# Substitutions in a minibinder against uracil-DNA glycosylase

The target was a bacterial uracil-DNA glycosylase.

Target sequence: MQINIPQSWHEHLNDEFEKPYFRKLTQFVDDERQKHEVFPPEEDVFSAFQHAPYDNVNVFLLGQDPYHDNNQAHGLCFSVRPGIKPPPSLVNMFKELREDQGCRIPNIGYLVPWADQGILMLNAVLTVRAHQANSHKNHGWETFTDHVIKVVNAKESPVVFVLWGGYAQKKKALIDTTRHTIIESAHPSPLSARNGFFGSRPFSKINQALQAAGKAEIDWQIPDL

Starting binder sequence: SDEEELKIAEAEFEKLMKKKLESNPEESEDLSPSEFEQIFSSDGDEFVEAYIKWYEALLKMNQ

Here is the predicted structure of the unmutated complex.
């Protein structure tokens, strides 16, 4: 498995790559790629770190696992490649964004512009077997991504943690709320969005927390293709 | 109007979502967003068609 993270993350993550659990995870993912198609492509697995170097992280948005269909996943949670219609959870995010910030609904779901502004957009599980949702869970990715949460929590500057849904909200135990801000609601999935995601105004709350910390606000508008 | 078209498309999308969930094994609170979407991903499925109409109606509201 190709581990292509920026140098700013090396002192925080390199020891994890040497641990037995991560070596087993690497072997599992490599075996899966030998037998199946695995998303995202190998060069994109660590894209969240590439777009948000350690010192640039001001917001942490936690997802669950990558999209499992062709040409969707590229290593950022909720994001799909240009030319792919935004999946329903992302459409719900854009609907709330319009109500919250007055943004136009974009015709793509490519969220690199958000990540480039200091949002670490990280799934708990970083790979998936093609067409088999969440098929790589419980193979060690969660141990690695829990470590990443702890690394970001240890930053001296405030970070805004965005925790949508019950799975992500279990990670609150890893976060020091005397230093960091947690923004939470129901998940944007169509299963839950009407039960507390719509009206939660997460995008303005993120910007309010960033402003209170003396940090640049996020320009949330995704440009059209 | 475009606003009425959006309300109709949104209601149809939600109706079909609930119907799909009722006809599958009991949904779990442990479903990931991707597991949820996998249940609804097939060509020609009325849920997928309703989802497309819903998203297109949202795009029209950009006026």
């Amino acid at each position: 498995m190709q581990i292509n993270i920026p140098q700013s993350w090396h002192e925080h993550l390199n020891d994890e790559f040497e641990k037995p659990y991560f070596r087993k995870l690497t072997q599992f993912v490599d075996d899966e790629r030998q037998k199946h198609e695995v998303f995202p492509p190998e060069e994109d697995v660590f894209s969240a770190f590439q777009h948000a170097p350690y010192d640039n992280v001001n917001v942490f948005l936690l997802g669950q696992d990558p999209y499992h269909d062709n040409n969707q996943a590229h290593g950022l949670c909720f994001s799909v490649r240009p030319g792919i219609k935004p999946p329903p959870s992302l459409v719900n995010m854009f609907k709330e964004l319009r109500e919250d910030q007055g943004c136009r609904i974009p015709n793509i779901g490519y969220l690199v512009p958000w990540a480039d502004q200091g949002i670490l957009m990280l799934n708990a599980v970083l790979t998936v077997r093609a067409h088999q949702a969440n098929s790589h869970k419980n193979h060690g990715w969660e141990t690695f991504t829990d470590h990443v949460i702890k690394v970001v929590n240890a930053k001296e500057s405030p970070v805004v943690f965005v925790l949508w849904g019950g799975y992500a909200q279990k990670k609150k135990a890893l976060i020091d709320t005397t230093r960091h801000t947690i923004i939470e609601s129901a998940h944007p999935s169509p299963l839950s969005a009407r039960n507390g995601f719509f009206g939660s105004r997460p995008f303005s709350k993120i910007n309010q927390a960033l402003q209170a910390a003396g940090k640049a606000e996020i320009d949330w508008q995704i440009p059209d293709l | 109007s475009d606003e009425e078209e959006l309300k109709i498309a949104e209601a149809e999308f939600e109706k079909l979502m609930k119907k799909k969930l009722e006809s599958n094994p009991e949904e779990s609170e442990d479903l990931s967003p991707s597991e949820f979407e996998q249940i609804f991903s097939s060509d020609g499925d009325e849920f997928v068609e309703a989802y497309i109409k819903w998203y297109e109606a949202l795009l029209k509201m950009n006026q």

All structures and effects on binding came from computation rather than laboratory measurement.

## S34I

The predicted effect of S34I on binding, judged against the starting sequence, was an improvement. In the binder's third helix, Ser34 had formed a hydrogen bond with target Asp65. Isoleucine gave up that bond and settled against target Tyr67, Phe78 and His187, whose rings probably suited a hydrocarbon side chain better than a small hydroxyl. This candidate became the parent sequence.

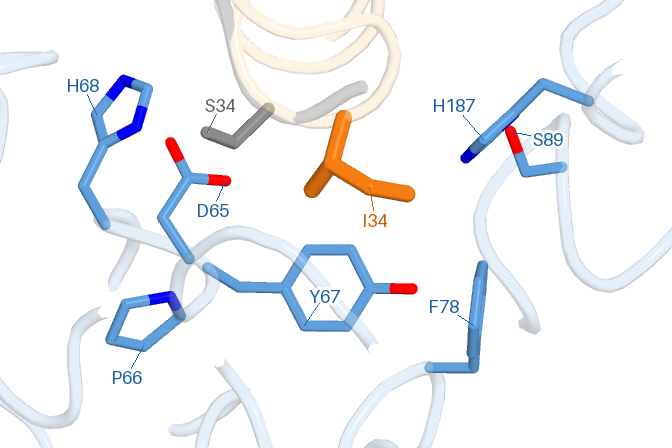
S34I near target Asp65, Tyr67, Phe78 and His187, with the old side chain gray, the new one orange and target residues blue. Throughout, dashed lines are the polar contacts of just the one model drawn; the text follows the consensus of the predictions, so the two can differ.

## F36E

On this prediction, F36E would make binding weaker. Binder Phe36, also in the third helix, had rested against target Leu191, whereas glutamate only grazed target Ser189. A carboxylate was presumably a poor replacement for a ring that covered a nonpolar side chain. The parent sequence was kept.

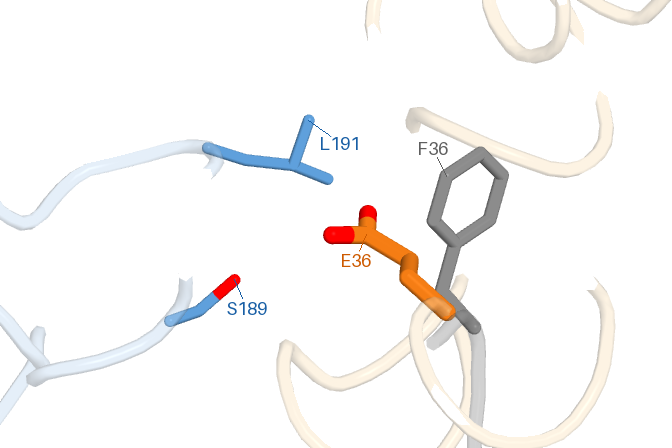
F36E beside target Ser189 and Leu191.

## Q38K

With Q38K, the modelled association with the target seemed to deteriorate. From a binder loop, Gln38 had touched target Tyr67, His68 and Asp69 and hydrogen-bonded to His68 and Gln72. Lysine retained only a faint contact with His68, and the binder shifted on the target. An amide both donates and accepts hydrogen bonds, while lysine's charged tip only donates, which may explain the loss. Gln38 stayed.

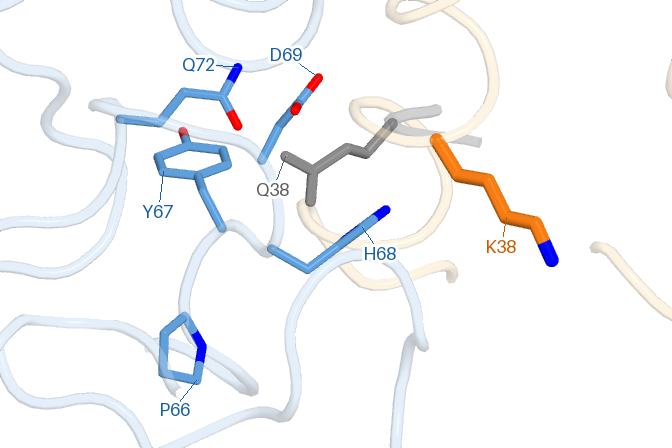
Q38K with target Tyr67, His68, Asp69 and Gln72.

## N62G

N62G was predicted to make the design bind far worse. Near the end of the binder's fourth helix, Asn62 had lain against target Arg104 and Ile105 and hydrogen-bonded to the Ile105 backbone. Glycine scarcely reached either residue. Losing this anchor probably mattered, and glycine's flexibility may also have loosened the helix. The candidate was dropped.

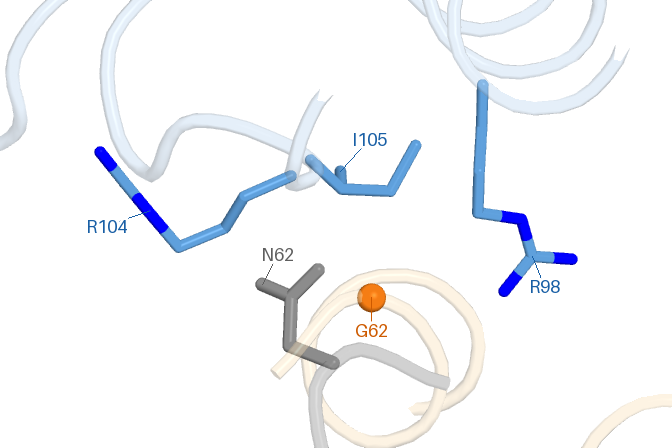
N62G near target Arg98, Arg104 and Ile105.

## Y55W

The computed effect of Y55W, relative to the parent sequence, was a reduction in binding. Binder Tyr55, in the fourth helix, had contacted target Lys85, Pro86 and Val91 and hydrogen-bonded to the backbone of target Pro106. Tryptophan kept the packing and extended it to target Phe94, Ile105 and Asn107, but lost the bond. The broader contact apparently did not make up for a well-placed hydroxyl, and tyrosine was retained.

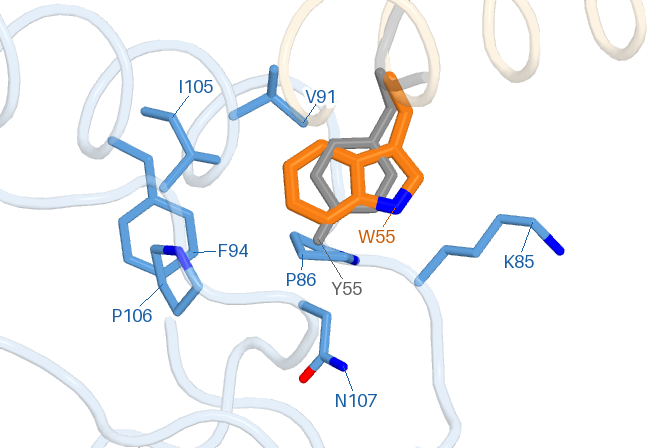
Y55W among target Lys85, Pro86, Val91, Phe94 and Pro106.

## W54Y

According to the prediction, W54Y would make binding much weaker. Trp54, in the same binder helix, had covered target Pro88, Val91 and Asn92. Tyrosine exchanged these contacts for a hydrogen bond to target Lys95. The large indole likely buried a surface that the smaller ring could not, and a bond to a flexible lysine seemed poor compensation. The substitution was discarded.

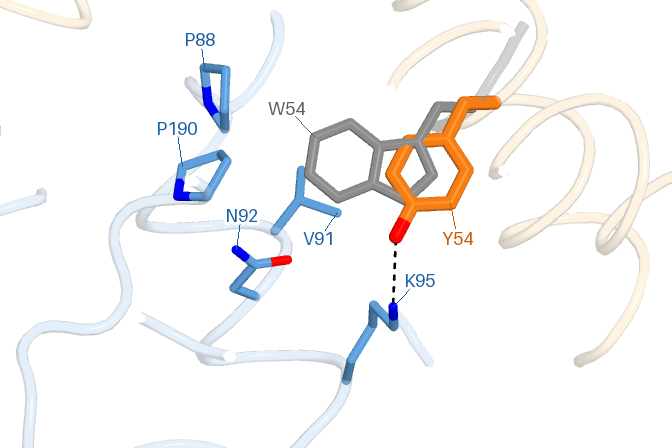
W54Y with target Pro88, Val91, Asn92 and Lys95.

## S32E

With S32E, the predicted association appeared to weaken. Ser32, in a binder loop, had touched target Gln64 and hydrogen-bonded to target Asp65. Glutamate kept only the Gln64 contact. Its carboxylate could not donate the same bond and may have been repelled by the aspartate. Serine remained.

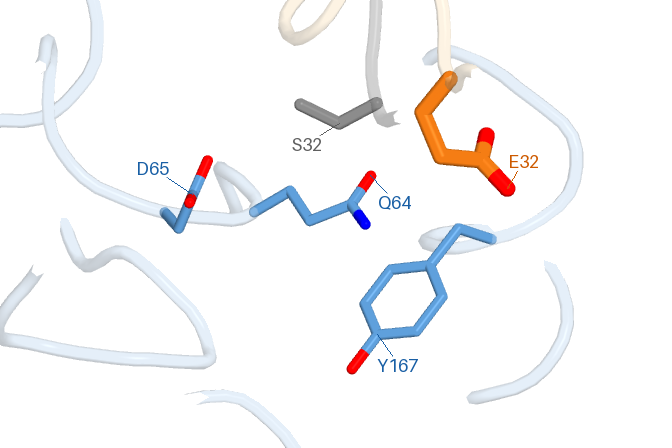
S32E beside target Gln64, Asp65 and Tyr167.

## M61L

In the calculation, M61L made the design bind the target better. At this position in the binder's fourth helix, both methionine and leucine leaned against target Arg98. Binder Glu3 gained a salt bridge to that arginine, although some fourth-helix contacts were lost. The less flexible leucine may have helped position Arg98, but the contacts did not settle the cause. This candidate, carrying S34I and M61L, became the parent sequence.

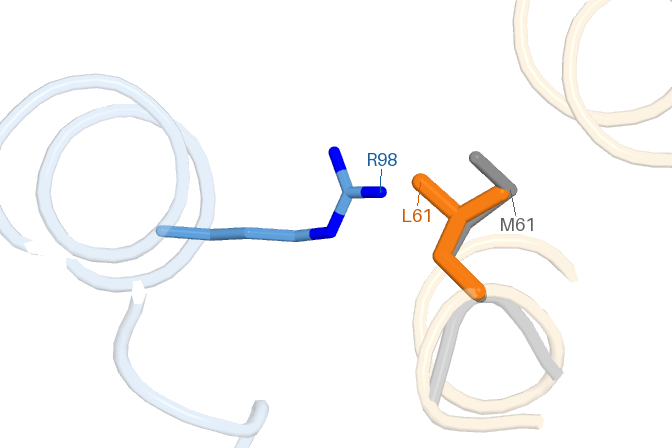
M61L next to target Arg98.

## D30K

Judged against the new parent sequence, the predicted effect of D30K was reduced binding. Residue 30, in the binder's second helix, hydrogen-bonded to target Asn134 through its own backbone both before and after the charge reversal. That contact therefore did not explain the result. Indirect changes may have contributed, including loss of the bond between binder Ser32 and target Asp65. Asp30 was kept.

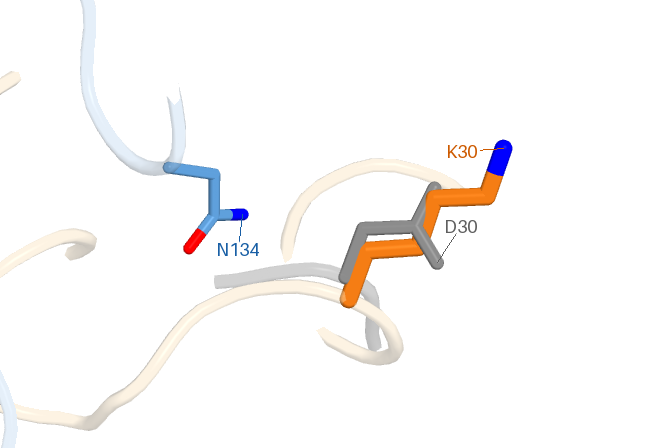
D30K next to target Asn134.

## L21A

On this prediction, L21A would make binding stronger. Leu21, in the binder's first helix, had touched target Leu191, and alanine still did. Elsewhere, binder Glu35 gained a hydrogen bond to target His68 and lost one to the backbone of target Asn134. A small, helix-favoring residue may have let the surfaces fit together more comfortably. L21A joined the parent sequence.

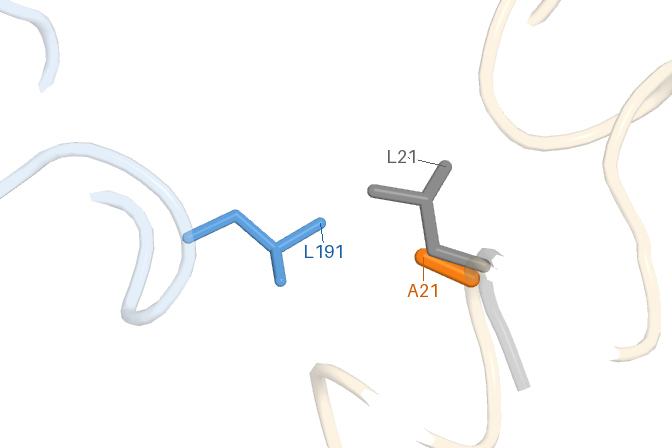
L21A beside target Leu191.

## E22K

With E22K, the computed association seemed to deteriorate. Neither glutamate nor lysine at this position in the binder's first helix made a lasting contact with the target, so direct contacts offered no explanation. Binder Glu35 did lose its hold on target His68, hinting at an indirect effect. The candidate was set aside.

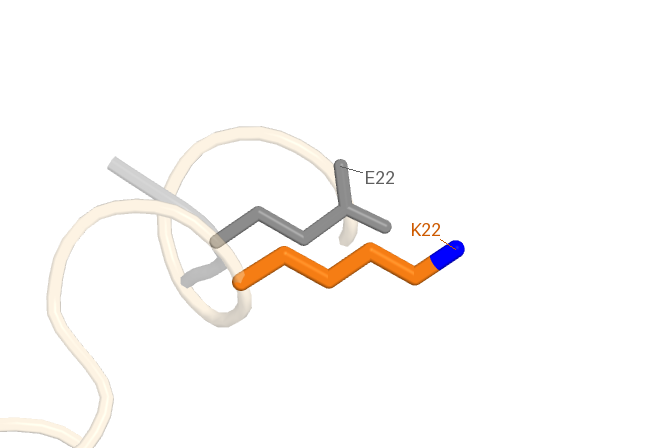
E22K, with no target residue close enough to be drawn.

## E35G

E35G was predicted to make the design bind much less well. Binder Glu35, in the third helix, had contacted target His68 and Ala133 and hydrogen-bonded to the histidine, while sitting near the like charge of target Asp65. Glycine removed that repulsion but left only marginal contacts. The lost interactions and a more flexible helix probably outweighed any relief. Glu35 stayed.

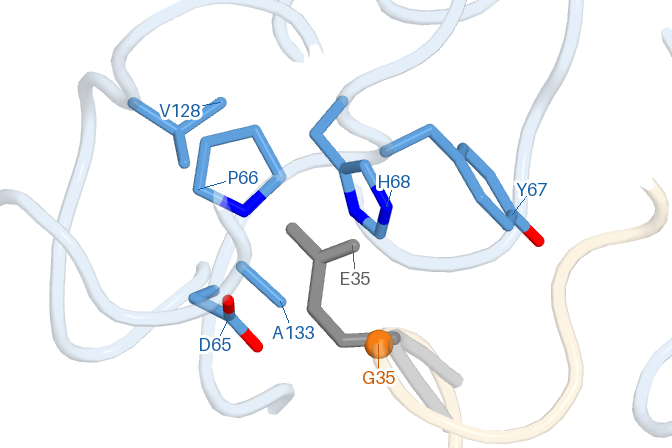
E35G near target Asp65, His68 and Ala133.

## M17S

The modelled effect of M17S, compared with the parent sequence, was a large reduction in binding. From the binder's first helix, Met17 had stretched across target Pro190 and Leu191. Serine merely brushed Pro190. The binder also moved, and its Glu3 and Glu10 lost their salt bridges to target Arg98 and Arg194, respectively. The long nonpolar side chain had likely helped seat the whole helix, and it was retained.

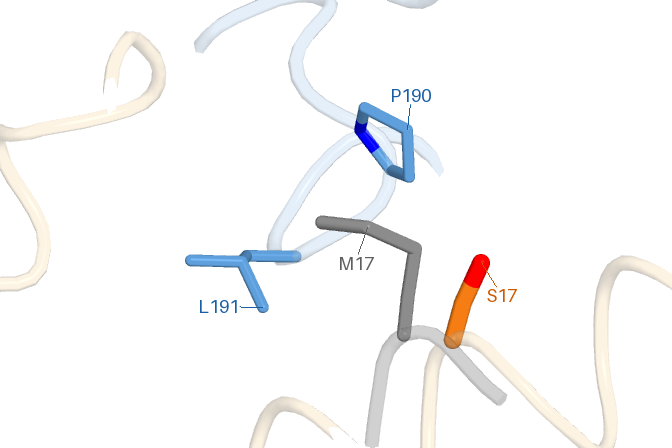
M17S with target Pro190 and Leu191.

## F13D

By this calculation, F13D would make binding far weaker. Binder Phe13, in the first helix, had spanned target Pro88 and Pro190. With aspartate, the binder could not be placed reliably on the target, so no new contacts could be described. Aromatic rings stack well against prolines, and a short, charged side chain was probably ill suited to that space. The candidate was dropped.

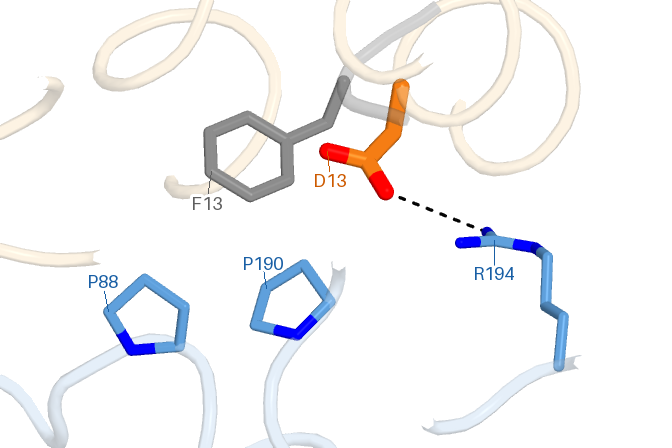
F13D near target Pro88, Pro190 and Arg194.

## A21I

With A21I, the predicted association seemed to deteriorate sharply. Isoleucine in the binder's first helix touched target Leu191, as alanine and leucine had, but binder Glu35 lost its hydrogen bond to target His68. Both larger residues fared worse than alanine, suggesting that bulk was unhelpful here. Isoleucine's branching near the backbone may also have suited the helix poorly. Ala21 was kept.

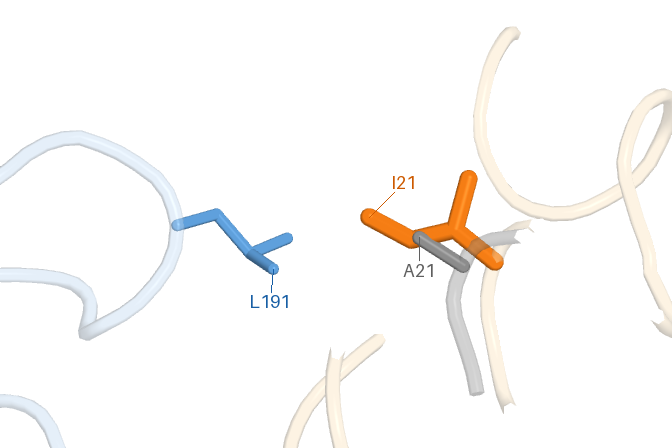
A21I beside target Leu191.

## The final design

The best design combined S34I, M61L and L21A. It was predicted to bind far better than the starting sequence, and its interface was modelled with confidence.

Final binder sequence: SDEEELKIAEAEFEKLMKKKAESNPEESEDLSPIEFEQIFSSDGDEFVEAYIKWYEALLKLNQ

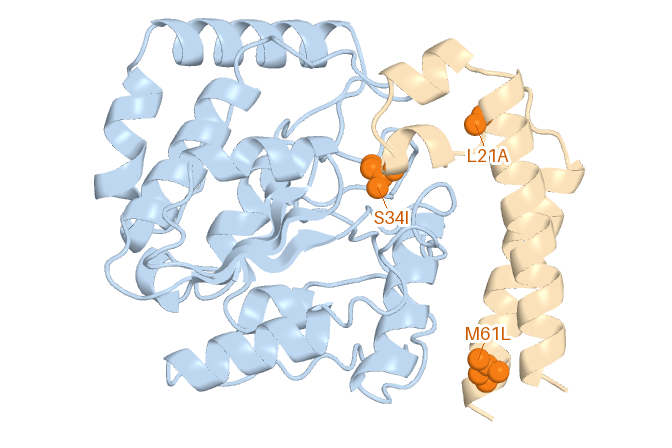
The final complex, with the target pale blue, the binder pale orange and the side chains changed by L21A, S34I and M61L as orange spheres.

## What this target wants from a binder

The predictions favored nonpolar cover for target Pro88, Val91, Pro190 and Leu191, supplied by the binder's aromatic Phe13, Phe36 and Trp54 and its long Met17. They also favored binder Ile34 against target Tyr67 and Phe78, binder Leu61 beside target Arg98, and a small alanine at binder position 21.

Around these contacts, the predictions favored specific hydrogen-bond partners: binder Ser32 for target Asp65, Glu35 for target His68, Gln38 for target Gln72, and Tyr55 and Asn62 for the target backbone at Pro106 and Ile105.

In the binder, they disfavored acidic residues at 13, 32 and 36, serine at 17, glycine at 35 and 62, isoleucine at 21, and lysine at 22, 30 and 38. Tryptophan and tyrosine were not interchangeable at 54 or 55, where the fit of each ring to its own surroundings appeared to matter more than size alone.